Mutating a minibinder against barrier-to-autointegration factor

The target is barrier-to-autointegration factor: MSSTSQKHRDFVAEPMGEKPVGSLAGIGDVLGRKLEEKGFDKAYVVLGQFLVLRKDEELFREWLKETCGANAKQSRDCSGCLREWCDAFL

The starting binder is: SRRERAKELIREVARLLKRLGIIPEDSKMYSEAAVAEQAEELVSQQSDEEVDEEIEGQEEIVAELRAR

Predicted structure:
């Protein structure tokens, strides 16, 4: 069936507001803590990085892997989640 | 210069995100000073080709945000 998780659907269903970084698809407790250690504690902070990288999903996935150790699936899930959110709300 | 243009565009994106309510006005990571530092760090590492790509991409994002 669909590979889109409930977490992904929940995130893109509304403006992200002050949601924690762990609300992003692909970002669980382990990756979320690593991101928080570097100041990326809210989803909107990670969105900011995605936009600094001009919505380039490949660059963003590389940044995410380097920053918190995301694997290929986790990084694709996160970048796709942010891309779809941007399509809906930007 | 092209590098100054790229940095100004990055700063403008952050301002627009705050205006639209997507990022809080009081965000520490995206304060005016923090964004200026991030923009400088990013652009200083870019080749001339990468700067051109940065400008093109950021101009598109600025246009999208201003249309909101």
């Amino acid at each position: 069936m669909s590979s889109t998780s409930q977490k992904h659907r929940d995130f893109v269903a509304e403006p992200m507001g002050e949601k924690p970084v762990g609300s992003l698809a692909g970002i669980g407790d382990v990756l979320g803590r690593k991101l928080e250690e570097k100041g990326f504690d809210k989803a909107y902070v990670v969105l900011g990085q995605f936009l600094v990288l001009r919505k380039d999903e490949e660059l963003f996935r590389e940044w995410l892997k380097e920053t918190c150790g995301a694997n290929a699936k986790q990084s694709r899930d996160c970048s796709g989640c942010l891309r779809e959110w941007c399509d809906a709300f930007l | 210069s092209r590098r100054e243009r790229a940095k100004e565009l990055i700063r403008e994106v952050a301002r627009l995100l705050k205006r639209l309510g997507i990022i809080p006005e009081d965000s520490k990571m995206y304060s005016e000073a923090a964004v200026a530092e991030q923009a400088e760090e990013l652009v200083s590492q870019q080749s001339d080709e990468e700067v051109d790509e940065e400008i093109e991409g950021q101009e598109e994002i600025v246009a999208e945000l201003r249309a909101r």

All structures and effects on binding here are computed rather than measured, and rest on how a structure prediction model judges the interface.

Is the binder mutation E54Q good or bad for binding? Good, by a large predicted margin. In the binder's third helix, E54 forms a salt bridge with target R54. Glutamine gives up the charge but still hydrogen bonds to that arginine, lies against it, and adds a hydrogen bond to the backbone of target V52. An amide can donate hydrogen bonds where a carboxylate cannot, which may explain the gain. This candidate becomes the parent, the design on which further mutations are made.

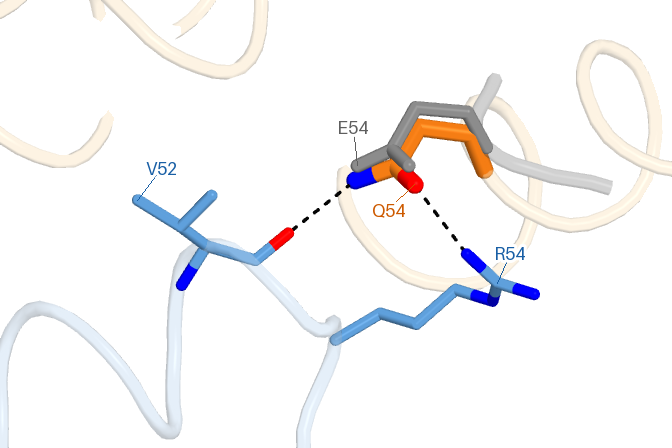
E54Q beside target V52 and R54, with the old side chain gray, the new one orange and target residues blue. The close-ups each come from a single predicted structure, whose polar contacts are dashed; the description keeps to bonds found in a majority of the models.

Is binding preserved in the M29Y candidate? No, it is predicted to fall sharply. From a binder loop, M29 rests against target G39, F40 and V45, whereas tyrosine keeps only V45. In this parent, a rigid ring may follow the surface less well than flexible methionine does. M29 stays.

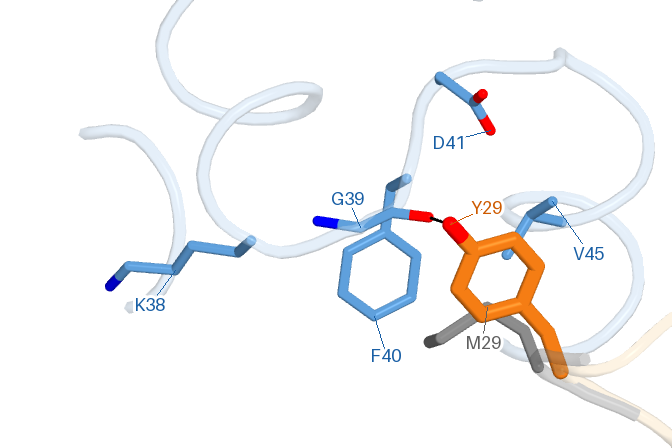
M29Y with target K38, G39, F40, D41 and V45.

Does Q38E sacrifice binding strength? Yes, a great deal of computed strength is lost. Q38, in the binder's second helix, hydrogen bonds to target Q49, while glutamate only grazes Q49 and V52. The side chains are similar in size, so the likely cost is a charge left at the interface without a good partner. The mutation is dropped.

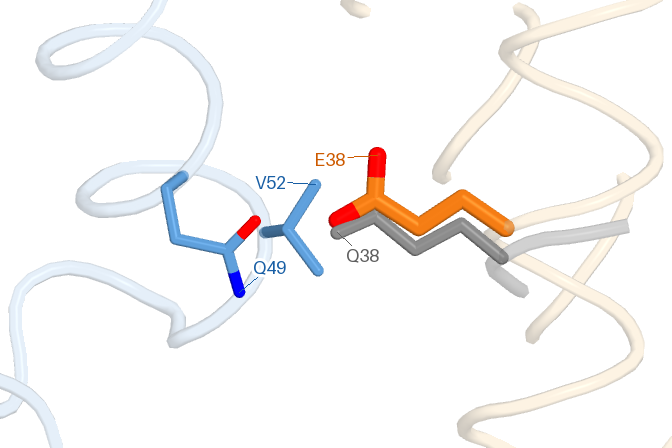
Q38E with target Q49 and V52.

Is the G57L candidate a stronger or weaker binder than the parent? Much weaker, in the prediction. G57, in the binder's third helix, makes only glancing contact with target R54. The leucine version cannot be placed with confidence, so its contacts offer no explanation. Crowding near the arginine is one possibility, and the parent keeps its glycine.

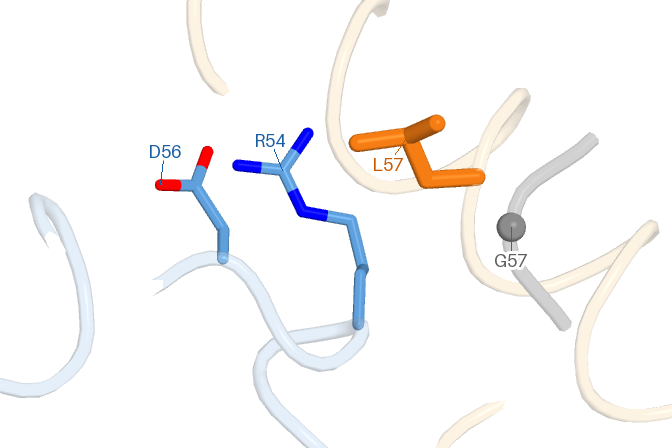
G57L with target R54 and D56.

Weaker or stronger: the binder with Q38L? Neither, as modelled. Leucine loses the hydrogen bond to target Q49 and leans on target V52 instead. That bond is therefore dispensable, perhaps because a nonpolar contact can replace it, something glutamate scarcely provides. With no clear gain, Q38 remains.

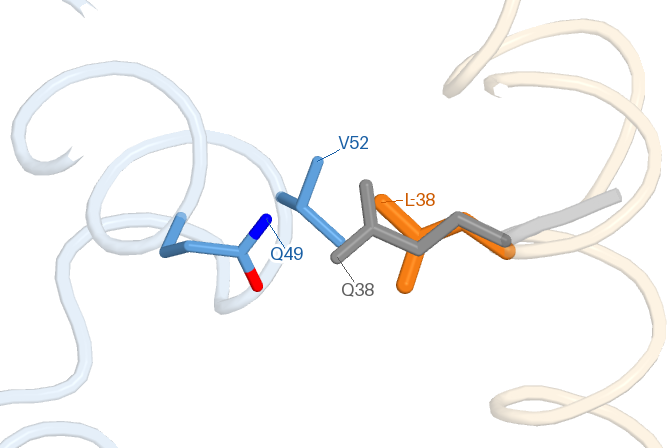
Q38L with target Q49 and V52.

Is the L17G candidate a stronger binder? No, it is expected to be far weaker. L17, in the binder's first helix, sits against target L51, and glycine has no lasting contact there. Elsewhere, binder V13, I22 and Q58 pick up contacts with target L51, L90 and R54 respectively, while binder I23 leaves target Y44. These shifts apparently cannot replace the leucine, and glycine may also loosen the helix. L17 is retained.

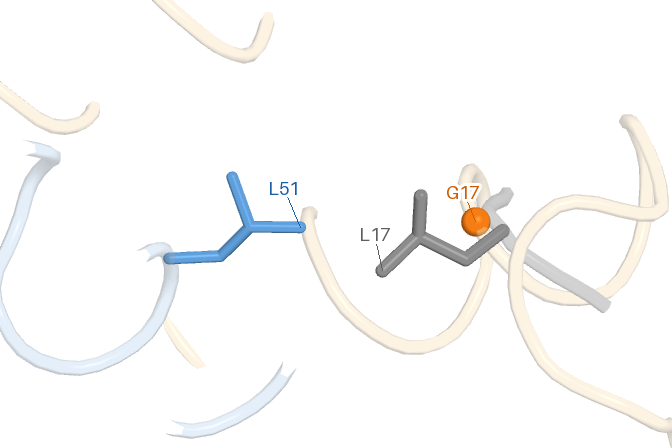
L17G with target L51.

Is Q38G good or bad for binding? Bad, with a large predicted loss. Glycine gives up the hydrogen bond to target Q49 and finds no steady contact in return, and binder M29 also slips off target F40. Together with glutamate and leucine, this suggests that position 38 needs an uncharged side chain long enough to reach the target. The parent is unchanged.

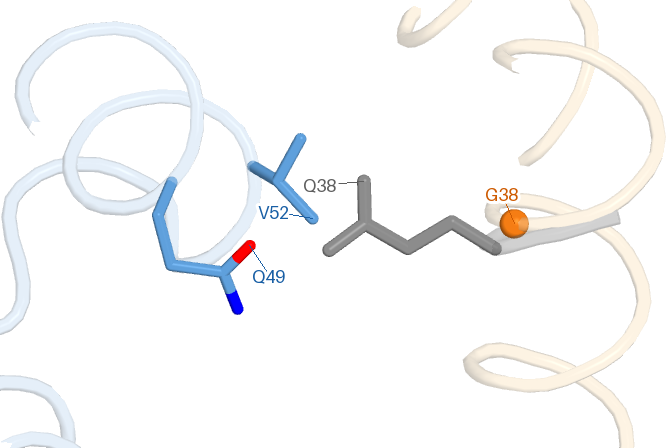
Q38G with target Q49 and V52.

Is binding preserved with P24W? No, modelled binding is greatly reduced. P24, in a binder loop, lies against target Y44. Tryptophan still touches Y44, and it also contacts and hydrogen bonds to target E18, so the contacts do not explain the loss. Proline restricts the backbone and may hold the loop in a useful shape. It stays in the parent.

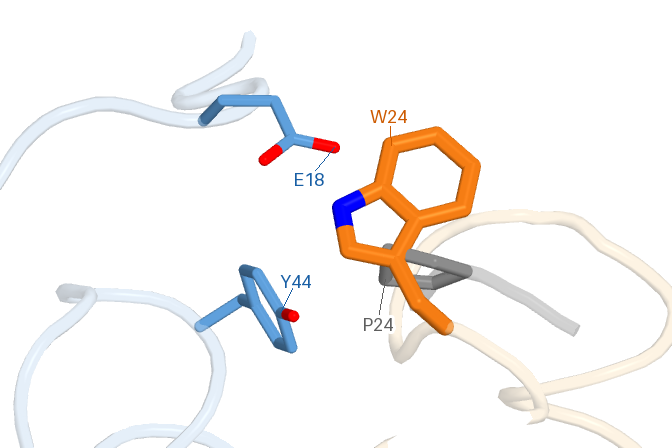
P24W with target E18 and Y44.

Does L17F cost binding strength? Yes, the predicted cost is large. Leucine meets target L51, but the phenylalanine version has no reliable placement to compare with it. Since glycine also fares badly, a reasonable inference is that this site needs something close to leucine in size and shape. The mutation is set aside.

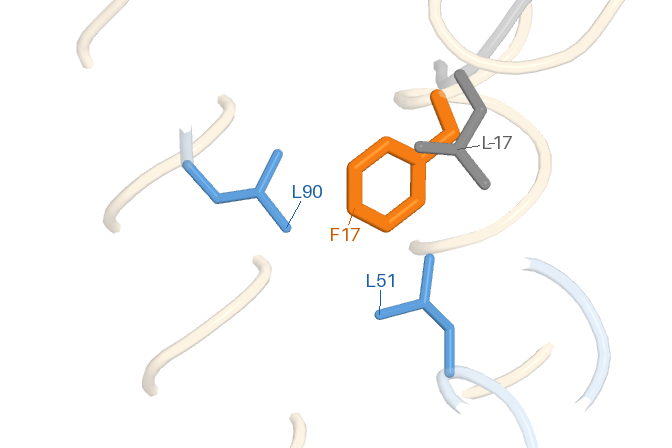
L17F with target L51 and L90.

Is the A14F candidate stronger or weaker than the parent? Far stronger, by the computation. A14, in the binder's first helix, has no consistent contact with the target. Phenylalanine reaches G48 and V52 on a target helix, and binder Q58 also settles against target R54. Glycine leaves an open patch on a helix surface, and the ring probably covers it while burying itself against the valine. The new parent carries A14F and E54Q.

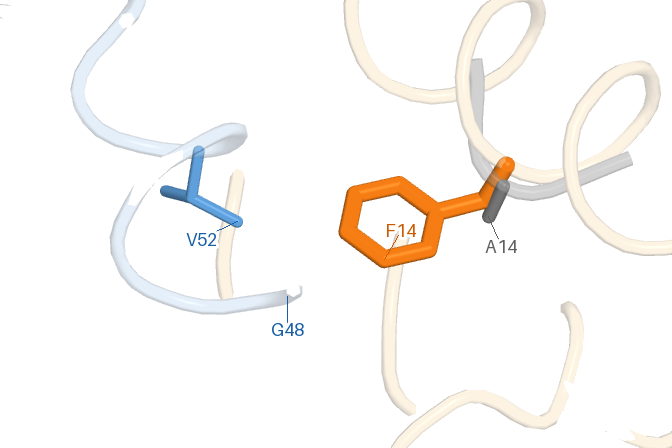
A14F with target G48 and V52.

Weaker or stronger: the binder with R68M? Neither, since predicted binding is about level. R68, the binder's last residue, rests on target L90, and methionine does the same. This contact seems to need only a long side chain, with or without a charge. R68 is kept.

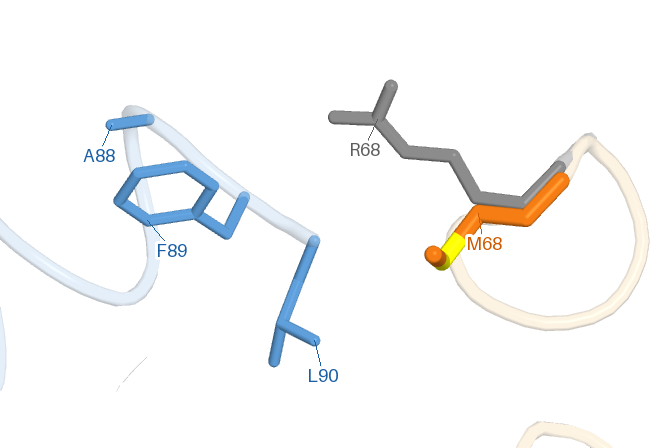
R68M with target A88, F89 and L90.

Does M29Y make the current parent a stronger binder? No, it is predicted to bind about as well. Tyrosine loses methionine's contact with target G39 but holds both F40 and V45, while binder L42 and Q58 lose their packing against target L53 and R54 respectively. The same mutation is very costly without A14F, the only difference between the two parents. The added phenylalanine may make the interface more tolerant, and keeping F40 in contact may help. M29 remains.

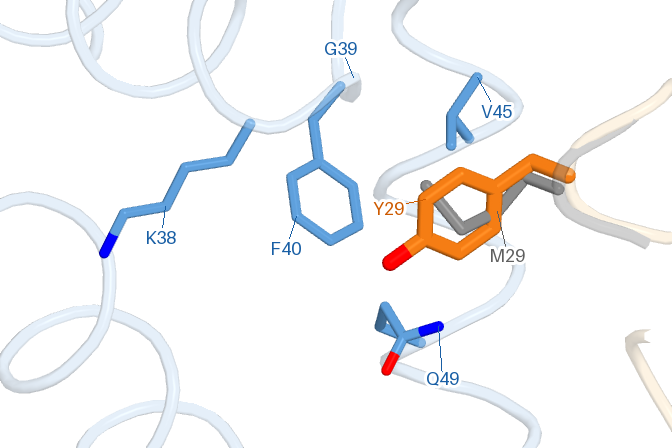
M29Y with target K38, G39, F40, V45 and Q49.

Is M29R good or bad for binding? Neither, according to the model. Arginine stays against target F40, gives up G39 and V45, and hydrogen bonds to the backbone of target K38. Binder L42 also parts from target L53. The new polar contact plausibly offsets the lost packing, and the mutation is not carried forward.

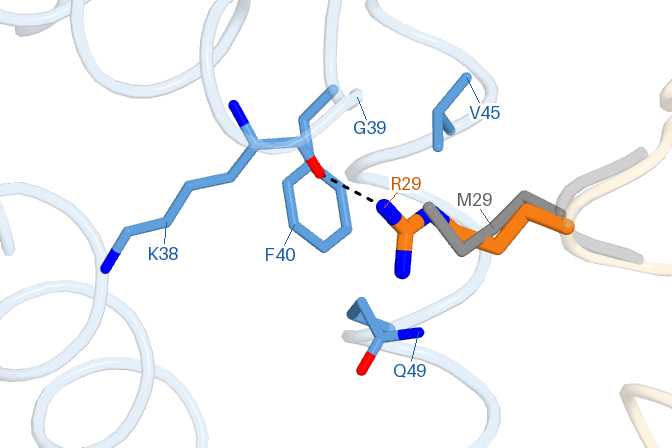
M29R with target K38, G39, F40, V45 and Q49.

Is binding preserved in the L42Y candidate? Yes, predicted binding is essentially preserved. L42, in the binder's second helix, touches target V52 and L53. Tyrosine keeps both and adds a hydrogen bond to target R54, but binder Q58 no longer lies against that arginine. The gain and loss may cancel, and the parent keeps L42.

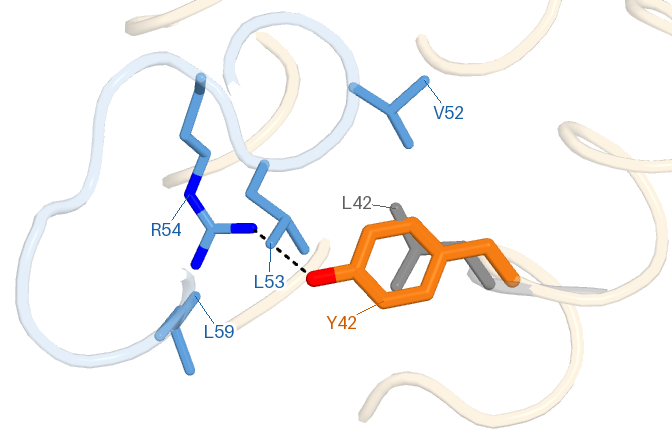
L42Y with target V52, L53, R54 and L59.

Does I23Y sacrifice binding strength? Yes, computed strength drops steeply. The binder's loop residue I23 sits against target Y44. Tyrosine keeps that contact and hydrogen bonds to the backbone of target Y44 and G48, while binder R68 gains a contact with target F89. However, binder Q38 loses its bond to target Q49, and binder L42 leaves target L53. Making room for the ring may shift the binder enough to outweigh the new bonds. I23 stays.

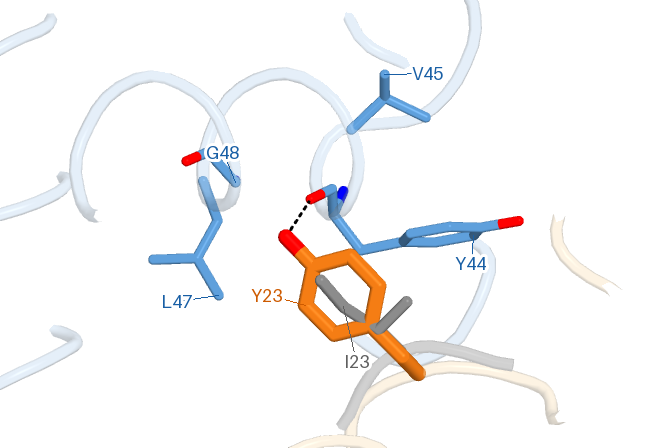
I23Y with target Y44, V45, L47 and G48.

Is the E53R candidate stronger or weaker than the parent? Neither, as the two are predicted to be about on par. E53, in the binder's third helix, forms a salt bridge with target R54, which the new arginine hardly brushes. The bridge seems to contribute little, perhaps because binder Q54, Q58 and I61 already engage R54. The parent keeps E53.

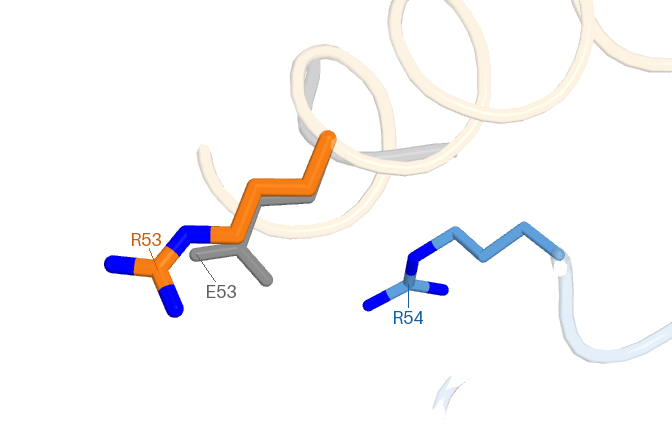
E53R with target R54.

The best design overall carries A14F and E54Q. It has a confidently modelled interface and is predicted to bind far better than the starting binder.

Its sequence is: SRRERAKELIREVFRLLKRLGIIPEDSKMYSEAAVAEQAEELVSQQSDEEVDEQIEGQEEIVAELRAR

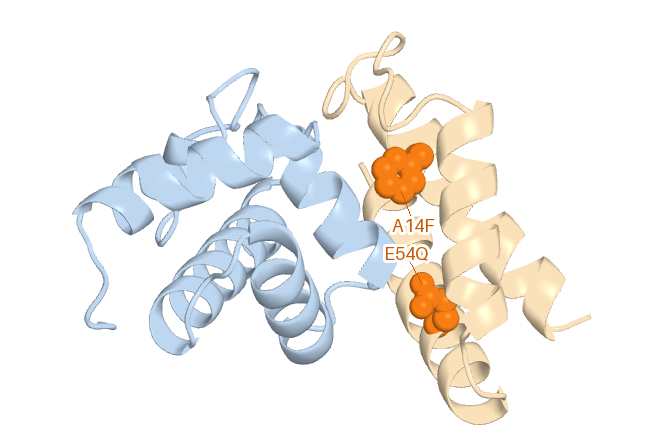
The whole final complex, with the target pale blue, the binder pale orange and the side chains changed by A14F and E54Q as orange spheres.

Against this target, the predictions favor nonpolar coverage of the helix bearing G48, L51 and V52, with phenylalanine at binder position 14 and leucine at 17. They also favor neutral hydrogen bonding to the target backbone: glutamine at binder position 54 reaches target V52 while engaging R54, beside the untested binder Q58, which bonds to target L51 and V52. Target Y44 is best met by the compact binder residues I23 and P24, and binder position 38 suits an uncharged side chain that reaches target Q49 or V52. Binder Y30, I61, E64 and L65 also line the interface, though no candidate tests them.

Binder positions 42, 53 and 68 tolerate the replacements tried, as does 29 once F14 is present. The predictions argue against glycine at binder positions 17 and 38, glutamate at 38, leucine at 57, and the aromatic rings tried at 17, 23 and 24, even where such a ring brings new hydrogen bonds.